# Editing a nanobody against an N-acetyltransferase domain-containing protein

Target, an N-acetyltransferase domain-containing protein: MIETKRLILRQWKESDFEPFIIMGLDQDVMQFFPNLLTPQESLNLIQKISSLIHEKSWGFWAVELKESHQFIGFIGLHSQPEQFDFSPCVEIGWRLAKEFWKQGYATEGAKAVLDYGFNILNLDKIVSFTATINTPSQAVMEKLGMQKFKNFEHPKVPLHHELRAHVLYEITNTYSSKS

Starting nanobody, numbered sequentially along the chain: QVQLVETGGGLVQPGGSLRLSCTASGFTVSSYFMNWVRQAPGKGLEWLSGIFRKGGKTYYADSVKGRFTISRDNAKNTLYLQMNSLQPDDTAVYFCAKLNVSYDSSGKVVGPSFYWGQGTQVTVSS

Predicted starting complex, target first:
Amino acid sequence: MIETKRLILRQWKESDFEPFIIMGLDQDVMQFFPNLLTPQESLNLIQKISSLIHEKSWGFWAVELKESHQFIGFIGLHSQPEQFDFSPCVEIGWRLAKEFWKQGYATEGAKAVLDYGFNILNLDKIVSFTATINTPSQAVMEKLGMQKFKNFEHPKVPLHHELRAHVLYEITNTYSSKS
Amino acid sequence: QVQLVETGGGLVQPGGSLRLSCTASGFTVSSYFMNWVRQAPGKGLEWLSGIFRKGGKTYYADSVKGRFTISRDNAKNTLYLQMNSLQPDDTAVYFCAKLNVSYDSSGKVVGPSFYWGQGTQVTVSS
Repeated sequence: MIETKRLILRQWKESDFEPFIIMGLDQDVMQFFPNLLTPQESLNLIQKISSLIHEKSWGFWAVELKESHQFIGFIGLHSQPEQFDFSPCVEIGWRLAKEFWKQGYATEGAKAVLDYGFNILNLDKIVSFTATINTPSQAVMEKLGMQKFKNFEHPKVPLHHELRAHVLYEITNTYSSKS
Repeated sequence: QVQLVETGGGLVQPGGSLRLSCTASGFTVSSYFMNWVRQAPGKGLEWLSGIFRKGGKTYYADSVKGRFTISRDNAKNTLYLQMNSLQPDDTAVYFCAKLNVSYDSSGKVVGPSFYWGQGTQVTVSS
């Protein structure tokens, strides 16, 4: 569990499932993914993510507002052992329901997640990647102090799809650069 | 024992209306996220609409927004789908669905899925 000024990042619970299913059906939330999620696909994803948090004590945490106790989406870390030429790596990612955008929640939560990754998990480097047309997420990566490292083509997005071109950002642990 | 029984399907002309009902037993519909889905011939399941247990907020797929209305009657333990402006592409078997969640002995969420009934056929044809 991670706590910020306004947010609690925690293990998934049953009350999160309905709002997350609706997020997977929202064309604006899913605009930078090739497809919407069916309700069953959203449940499968929750099962996978919650199992990883149970096993590792970290992952893509459910995000709850302290004030209202509302679920707003997820923010966290995910291990990528083999999928990309820059694997193995640990990625940071987020996805919030539309009504909670533009309030600084992604940056606030992601900053705390970076601190956790560097100081608790002792990671040397954390990455983030997204479609090149996803400028809102790139803006968050830049606010976090991440630097653009390279472009690549996502292997699971079909050729000629507008979402195939991706950009990779990274940030290194300042302690690991210490001499 | 959970049961869902869908009724109200049938043959209707293009532009027509139907009201589907889903009567539940073994649980209270207002306690769960309840949904309507359909399966057209040769296609997979398509999610149409859902109603949240808390506050009764409703959601719709773009393909049916403005034409279909989900509702419930808690006294009758029944979910409804009002379907207006029906077109041939709406021909399908329609199901209501209940979210199921299980937990193992360690408290981990296991196999969340939807449970649905046998469905009711809707055919839109001139």

All structures and outcomes here were computed, so gains and losses reflect predictions rather than measured affinities.

## Candidate 1: V101Y

V101Y, in the nanobody's CDR3, was a predicted loss against the starting design. It exchanged a small branched side chain for a large aromatic one. Neither version could be placed reliably on the target, so there were no trustworthy contacts to explain the difference. The starting design remained the parent, meaning the best design so far and the base for the next edit.

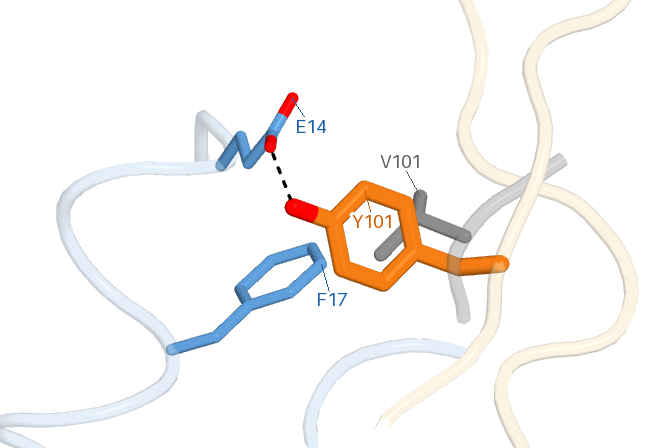
V101Y with target E14 and F17, showing the old side chain in gray, the new one in orange and the target's residues in blue. Only one of the repeated predictions is pictured each time, with dashes for its possible hydrogen bonds; the description keeps to bonds found in a majority of the models.

## Candidate 2: F33Y

With F33Y in CDR1, computed binding went down. The edit kept the aromatic ring and added a hydroxyl, but the binding mode was still uncertain and offered no structural explanation. F33 stayed.

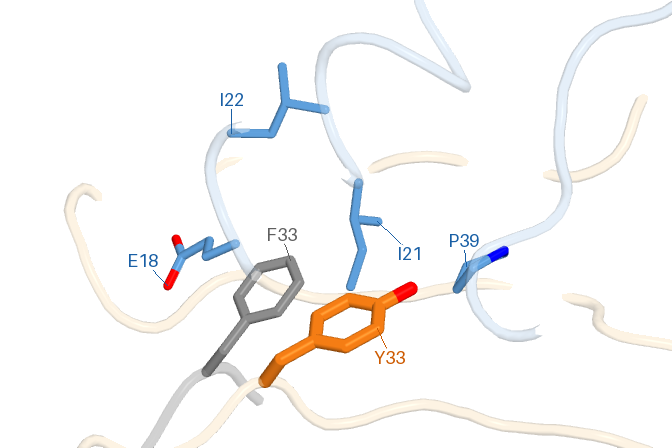
F33Y with target E18, I21, I22 and P39.

## Candidate 3: F33R

F33R also underperformed the parent in silico. A flexible, positively charged side chain in place of the CDR1 ring left the nanobody without a credible placement, and the edit was dropped.

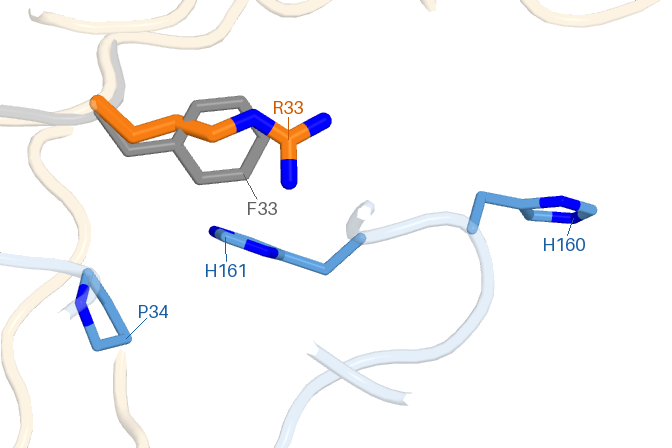
F33R with target P34, H160 and H161, the old binder superimposed on the new pose.

## Candidate 4: R53S

R53S, in CDR2, made the nanobody more likely to bind, by the model. A well-defined complex appeared, with S53 hydrogen bonded to E18 on a target helix, partly through backbone. Arginine might seem the natural partner for a glutamate, but serine probably allowed a close approach that the longer side chain hindered. This candidate became the parent.

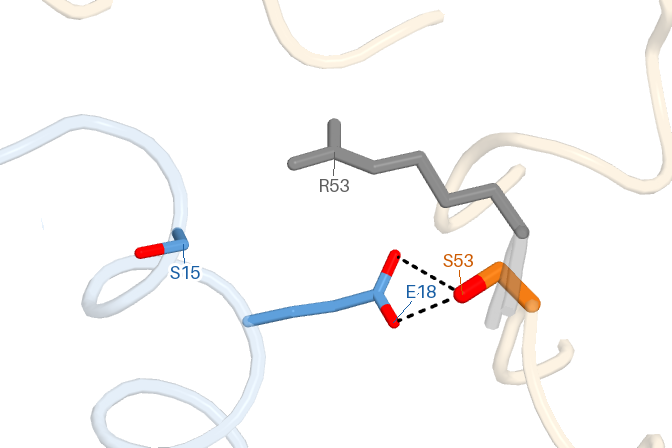
R53S with target S15 and E18.

## Candidate 5: S31G/D104S/S106R

Combining one CDR1 edit with two in CDR3, S31G/D104S/S106R gave a predicted gain. Binder positions 31 and 104 had no persistent contact with the target before or after, and R106 gave up the glancing contact that S106 had made with target H54. Nearby, however, binder Y103 acquired a hydrogen bond to target E14.

The benefit may have been indirect, through loop shape or a more positive charge near an acidic patch. No single edit could be credited, and all three were carried forward.

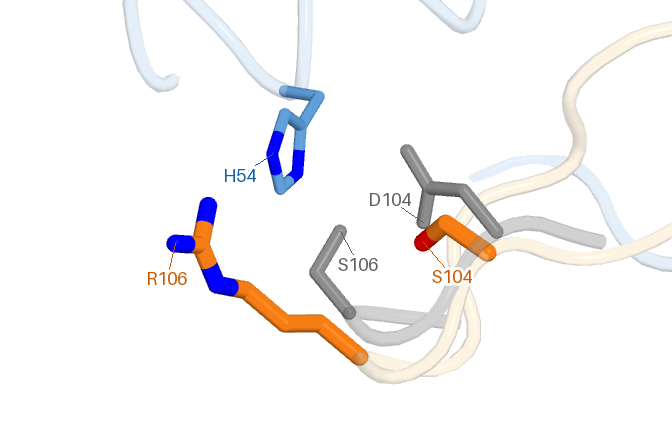
S106R and D104S with target H54.

## Candidate 6: Y103S

Computed binding fell with Y103S in CDR3. The tyrosine had hydrogen bonded to target E14, whereas serine only grazed it. Both carry a hydroxyl, so the likely difference was reach, since the ring holds that group much farther from the backbone. The parent kept Y103.

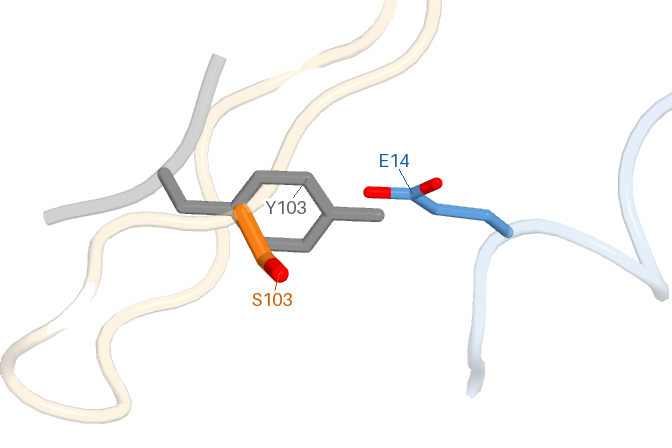
Y103S with target E14.

## Candidate 7: F114Y

F114Y, toward the end of CDR3, produced a large predicted loss. F114 had rested against P39 and Q40 on a target helix, and with tyrosine the complex was no longer reliably defined. The only addition was a hydroxyl, which suggests that the site lacked either room for it or a partner to repay the cost of burying it. F114 was retained.

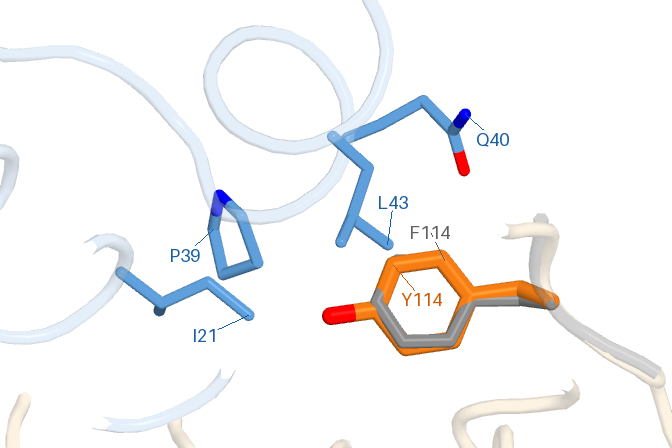
F114Y with target I21, P39, Q40 and L43.

## Candidate 8: F33R/K108N/V109L

The F33R/K108N/V109L candidate was far less likely to bind than the parent, by the model. In the parent, F33 of CDR1 lay against target E18, I21 and P39, while in CDR3, K108 met target S51 and H54 and V109 met target F17. The edited nanobody had no dependable placement and was discarded. Putting a charge on the largely nonpolar patch under F33 was a plausible cause, but the CDR3 edits could have contributed too.

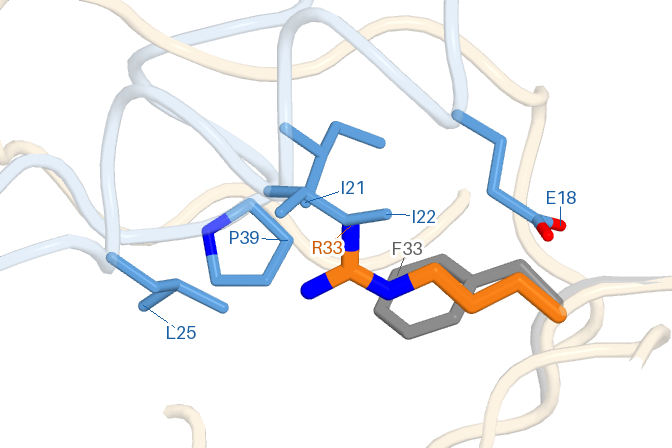
F33R with target E18, I21, I22, L25 and P39, the variant superimposed on the parent's pose.

## Candidate 9: F52I

F52I, in CDR2, outperformed the parent in silico. Phenylalanine had spread across target E18, I21, I22 and L25, whereas isoleucine contacted just I22. That smaller footprint did not itself explain the improvement. Perhaps a compact hydrophobic side chain fitted the helix more comfortably and left room for binder F33, whose contacts now included target L25. I52 passed into the new parent.

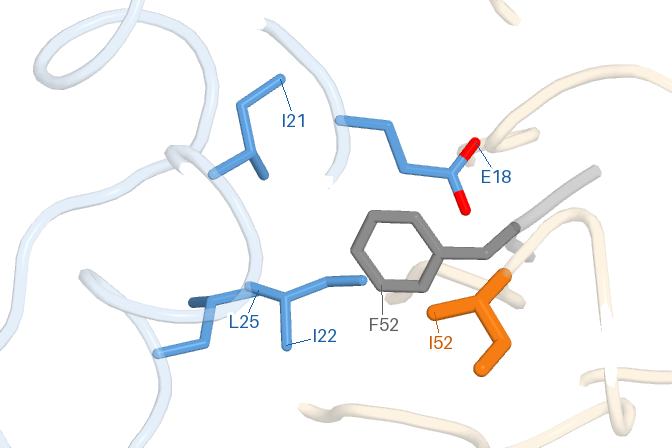
F52I with target E18, I21, I22 and L25.

## Candidate 10: S53Y

S53Y sent computed binding sharply down. Serine had tied CDR2 to target E18 through hydrogen bonds, and with tyrosine no convincing complex emerged. As with the original arginine, the side chain was probably too bulky for such a close approach. S53 stayed.

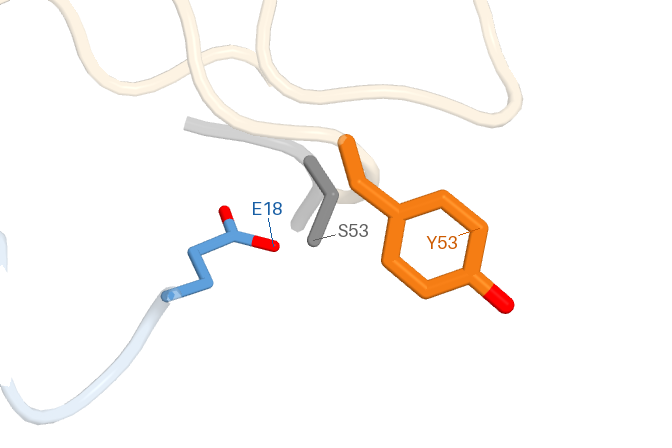
S53Y with target E18.

## Candidate 11: S53R

Restoring the starting residue with S53R brought a large predicted loss. Arginine kept the backbone hydrogen bond with target E18, lay against that residue and even formed a salt bridge with it, so the contacts alone did not account for the result. Taken with R53S and S53Y, it suggested that small size mattered more here than complementary charge. The parent was unchanged.

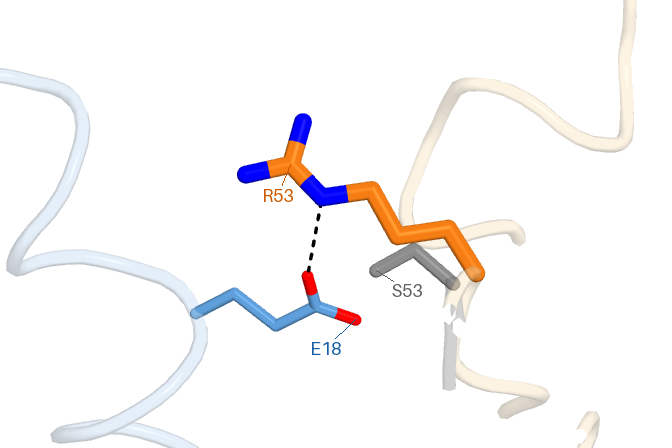
S53R with target E18.

## Candidate 12: F33R

Made alone on the current parent, F33R underperformed by a wide margin in silico. The CDR1 ring had covered target E18, I21, L25 and P39, and its replacement left the binding mode unresolved. This time the effect belonged to one edit, most likely because a charged guanidinium group is a poor match for isoleucine, leucine and proline. The edit was not kept.

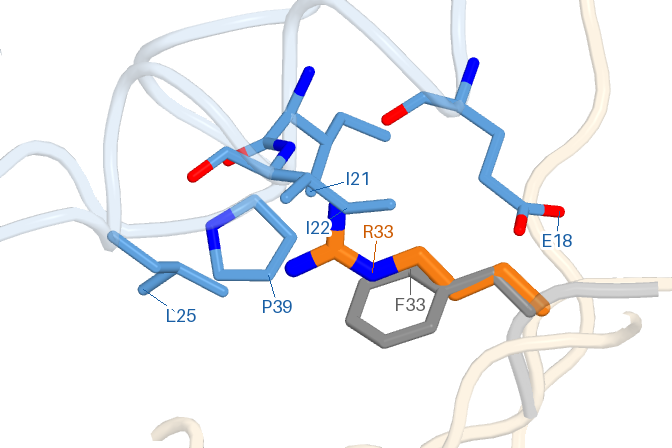
F33R in the variant overlaid on the parent's pose, with target E18, I21, I22, L25 and P39.

## Candidate 13: F33L

F33L left the nanobody less likely to bind, by the model, though the drop was smaller than with arginine. Leucine still contacted target E18 and I21 and added a backbone hydrogen bond with E18, but it lost L25 and P39. Hydrophobic character seemed enough to preserve a defined complex, while spanning the two target helices apparently took the broader ring. The parent kept F33.

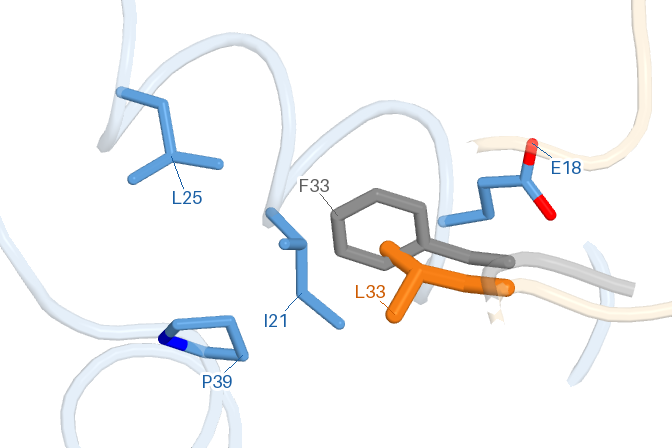
F33L with target E18, I21, L25 and P39.

## Candidate 14: K108Y

Computed binding was essentially unchanged by K108Y in CDR3. Tyrosine leaned on target S51 and H54 as lysine had, and binder R106 picked up a contact with H54. Either a lysine's long stem or an aromatic ring seemed able to cover this surface. With no clear advantage, the edit was left behind.

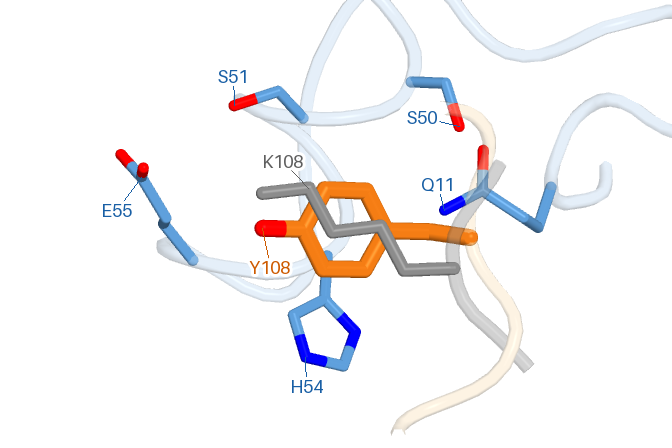
K108Y with target Q11, S50, S51, H54 and E55.

## Candidate 15: G111N

G111N, also in CDR3, yielded a predicted gain. Asparagine only brushed target Q47, just as glycine had, and the new contacts arose elsewhere in the loop. Binder S105 settled against target H54, binder K108 formed a backbone hydrogen bond with target Q11, and binder V109 reached target S51. Replacing a flexible glycine may have biased CDR3 toward a better-fitting shape. This candidate became the parent.

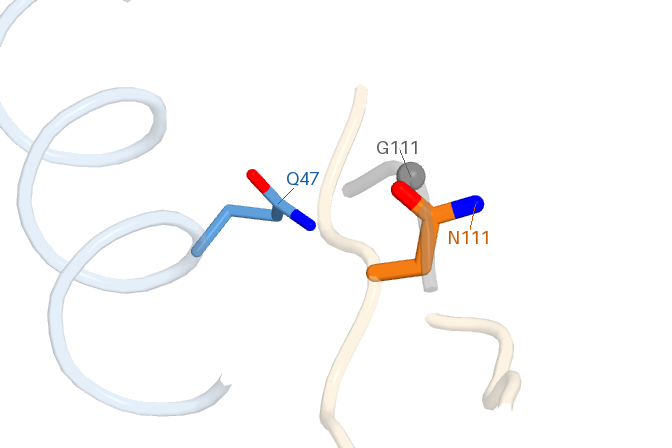
G111N with target Q47.

## Candidate 16: S53R/R106E/V110K

With S53R/R106E/V110K, spanning CDR2 and CDR3, computed binding dropped steeply. In the parent, S53 hydrogen bonded to target E18, and R106 had no lasting contact. Binder V110 nestled against target W12, K13 and F17 and made a backbone hydrogen bond with target S50.

The edited nanobody could not be placed with any certainty and was set aside. Lysine probably suited the aromatic surroundings of position 110 poorly, especially beside target K13. However, S53R alone had already caused a large predicted loss, so the effects of the other two edits remained unknown.

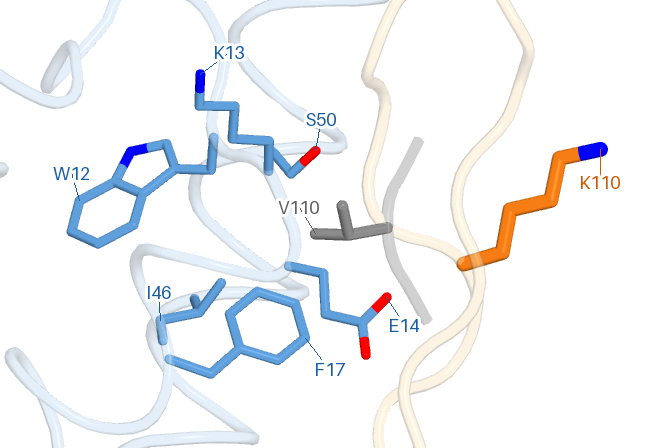
V110K with target W12, K13, E14, F17, I46 and S50, the variant superimposed on the parent's pose.

## The final design: S31G/F52I/R53S/D104S/S106R/G111N

Candidate 15 was the best overall. It far outperformed the starting design in silico, and its interface was predicted with confidence.

Final sequence: QVQLVETGGGLVQPGGSLRLSCTASGFTVSGYFMNWVRQAPGKGLEWLSGIISKGGKTYYADSVKGRFTISRDNAKNTLYLQMNSLQPDDTAVYFCAKLNVSYSSRGKVVNPSFYWGQGTQVTVSS

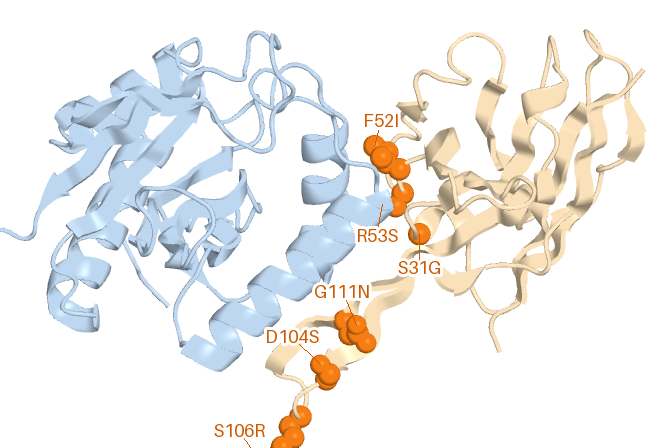
The whole final complex, with the target in pale blue, the binder in pale orange and the side chains that differ from the start as orange spheres.

The predictions favored a largely hydrophobic binder surface laid across the target's helices. Binder F33 covered target E18, I21 and P39, and beside it I52, Y59 and framework W47 shared the patch formed by target I22, L25 and P39. From CDR3, L99, V101, V110 and P112 surrounded target F17, while F114 sat against target P39, Q40 and L43. Binder S105, K108 and V109 gathered around target H54. Hydrogen bonds linked binder S53, K108 and V110 to target E18, Q11 and S50, respectively. Many of these binder positions were never edited alone, so their preferences could only be inferred from the modelled structure.

Among the residues tested, the model preferred phenylalanine at binder positions 33 and 114, a compact hydrophobic isoleucine at 52, a small hydrogen-bonding serine at 53, and asparagine over glycine at 111. It also preferred tyrosine to serine at 103, although that residue's bond to target E14 was not among the final contacts. Position 108 accepted lysine or tyrosine. The predictions argued against bulk at 53, even with a salt bridge on offer, against charge or a smaller side chain at 33, and against adding a hydroxyl to either phenylalanine, most clearly F114.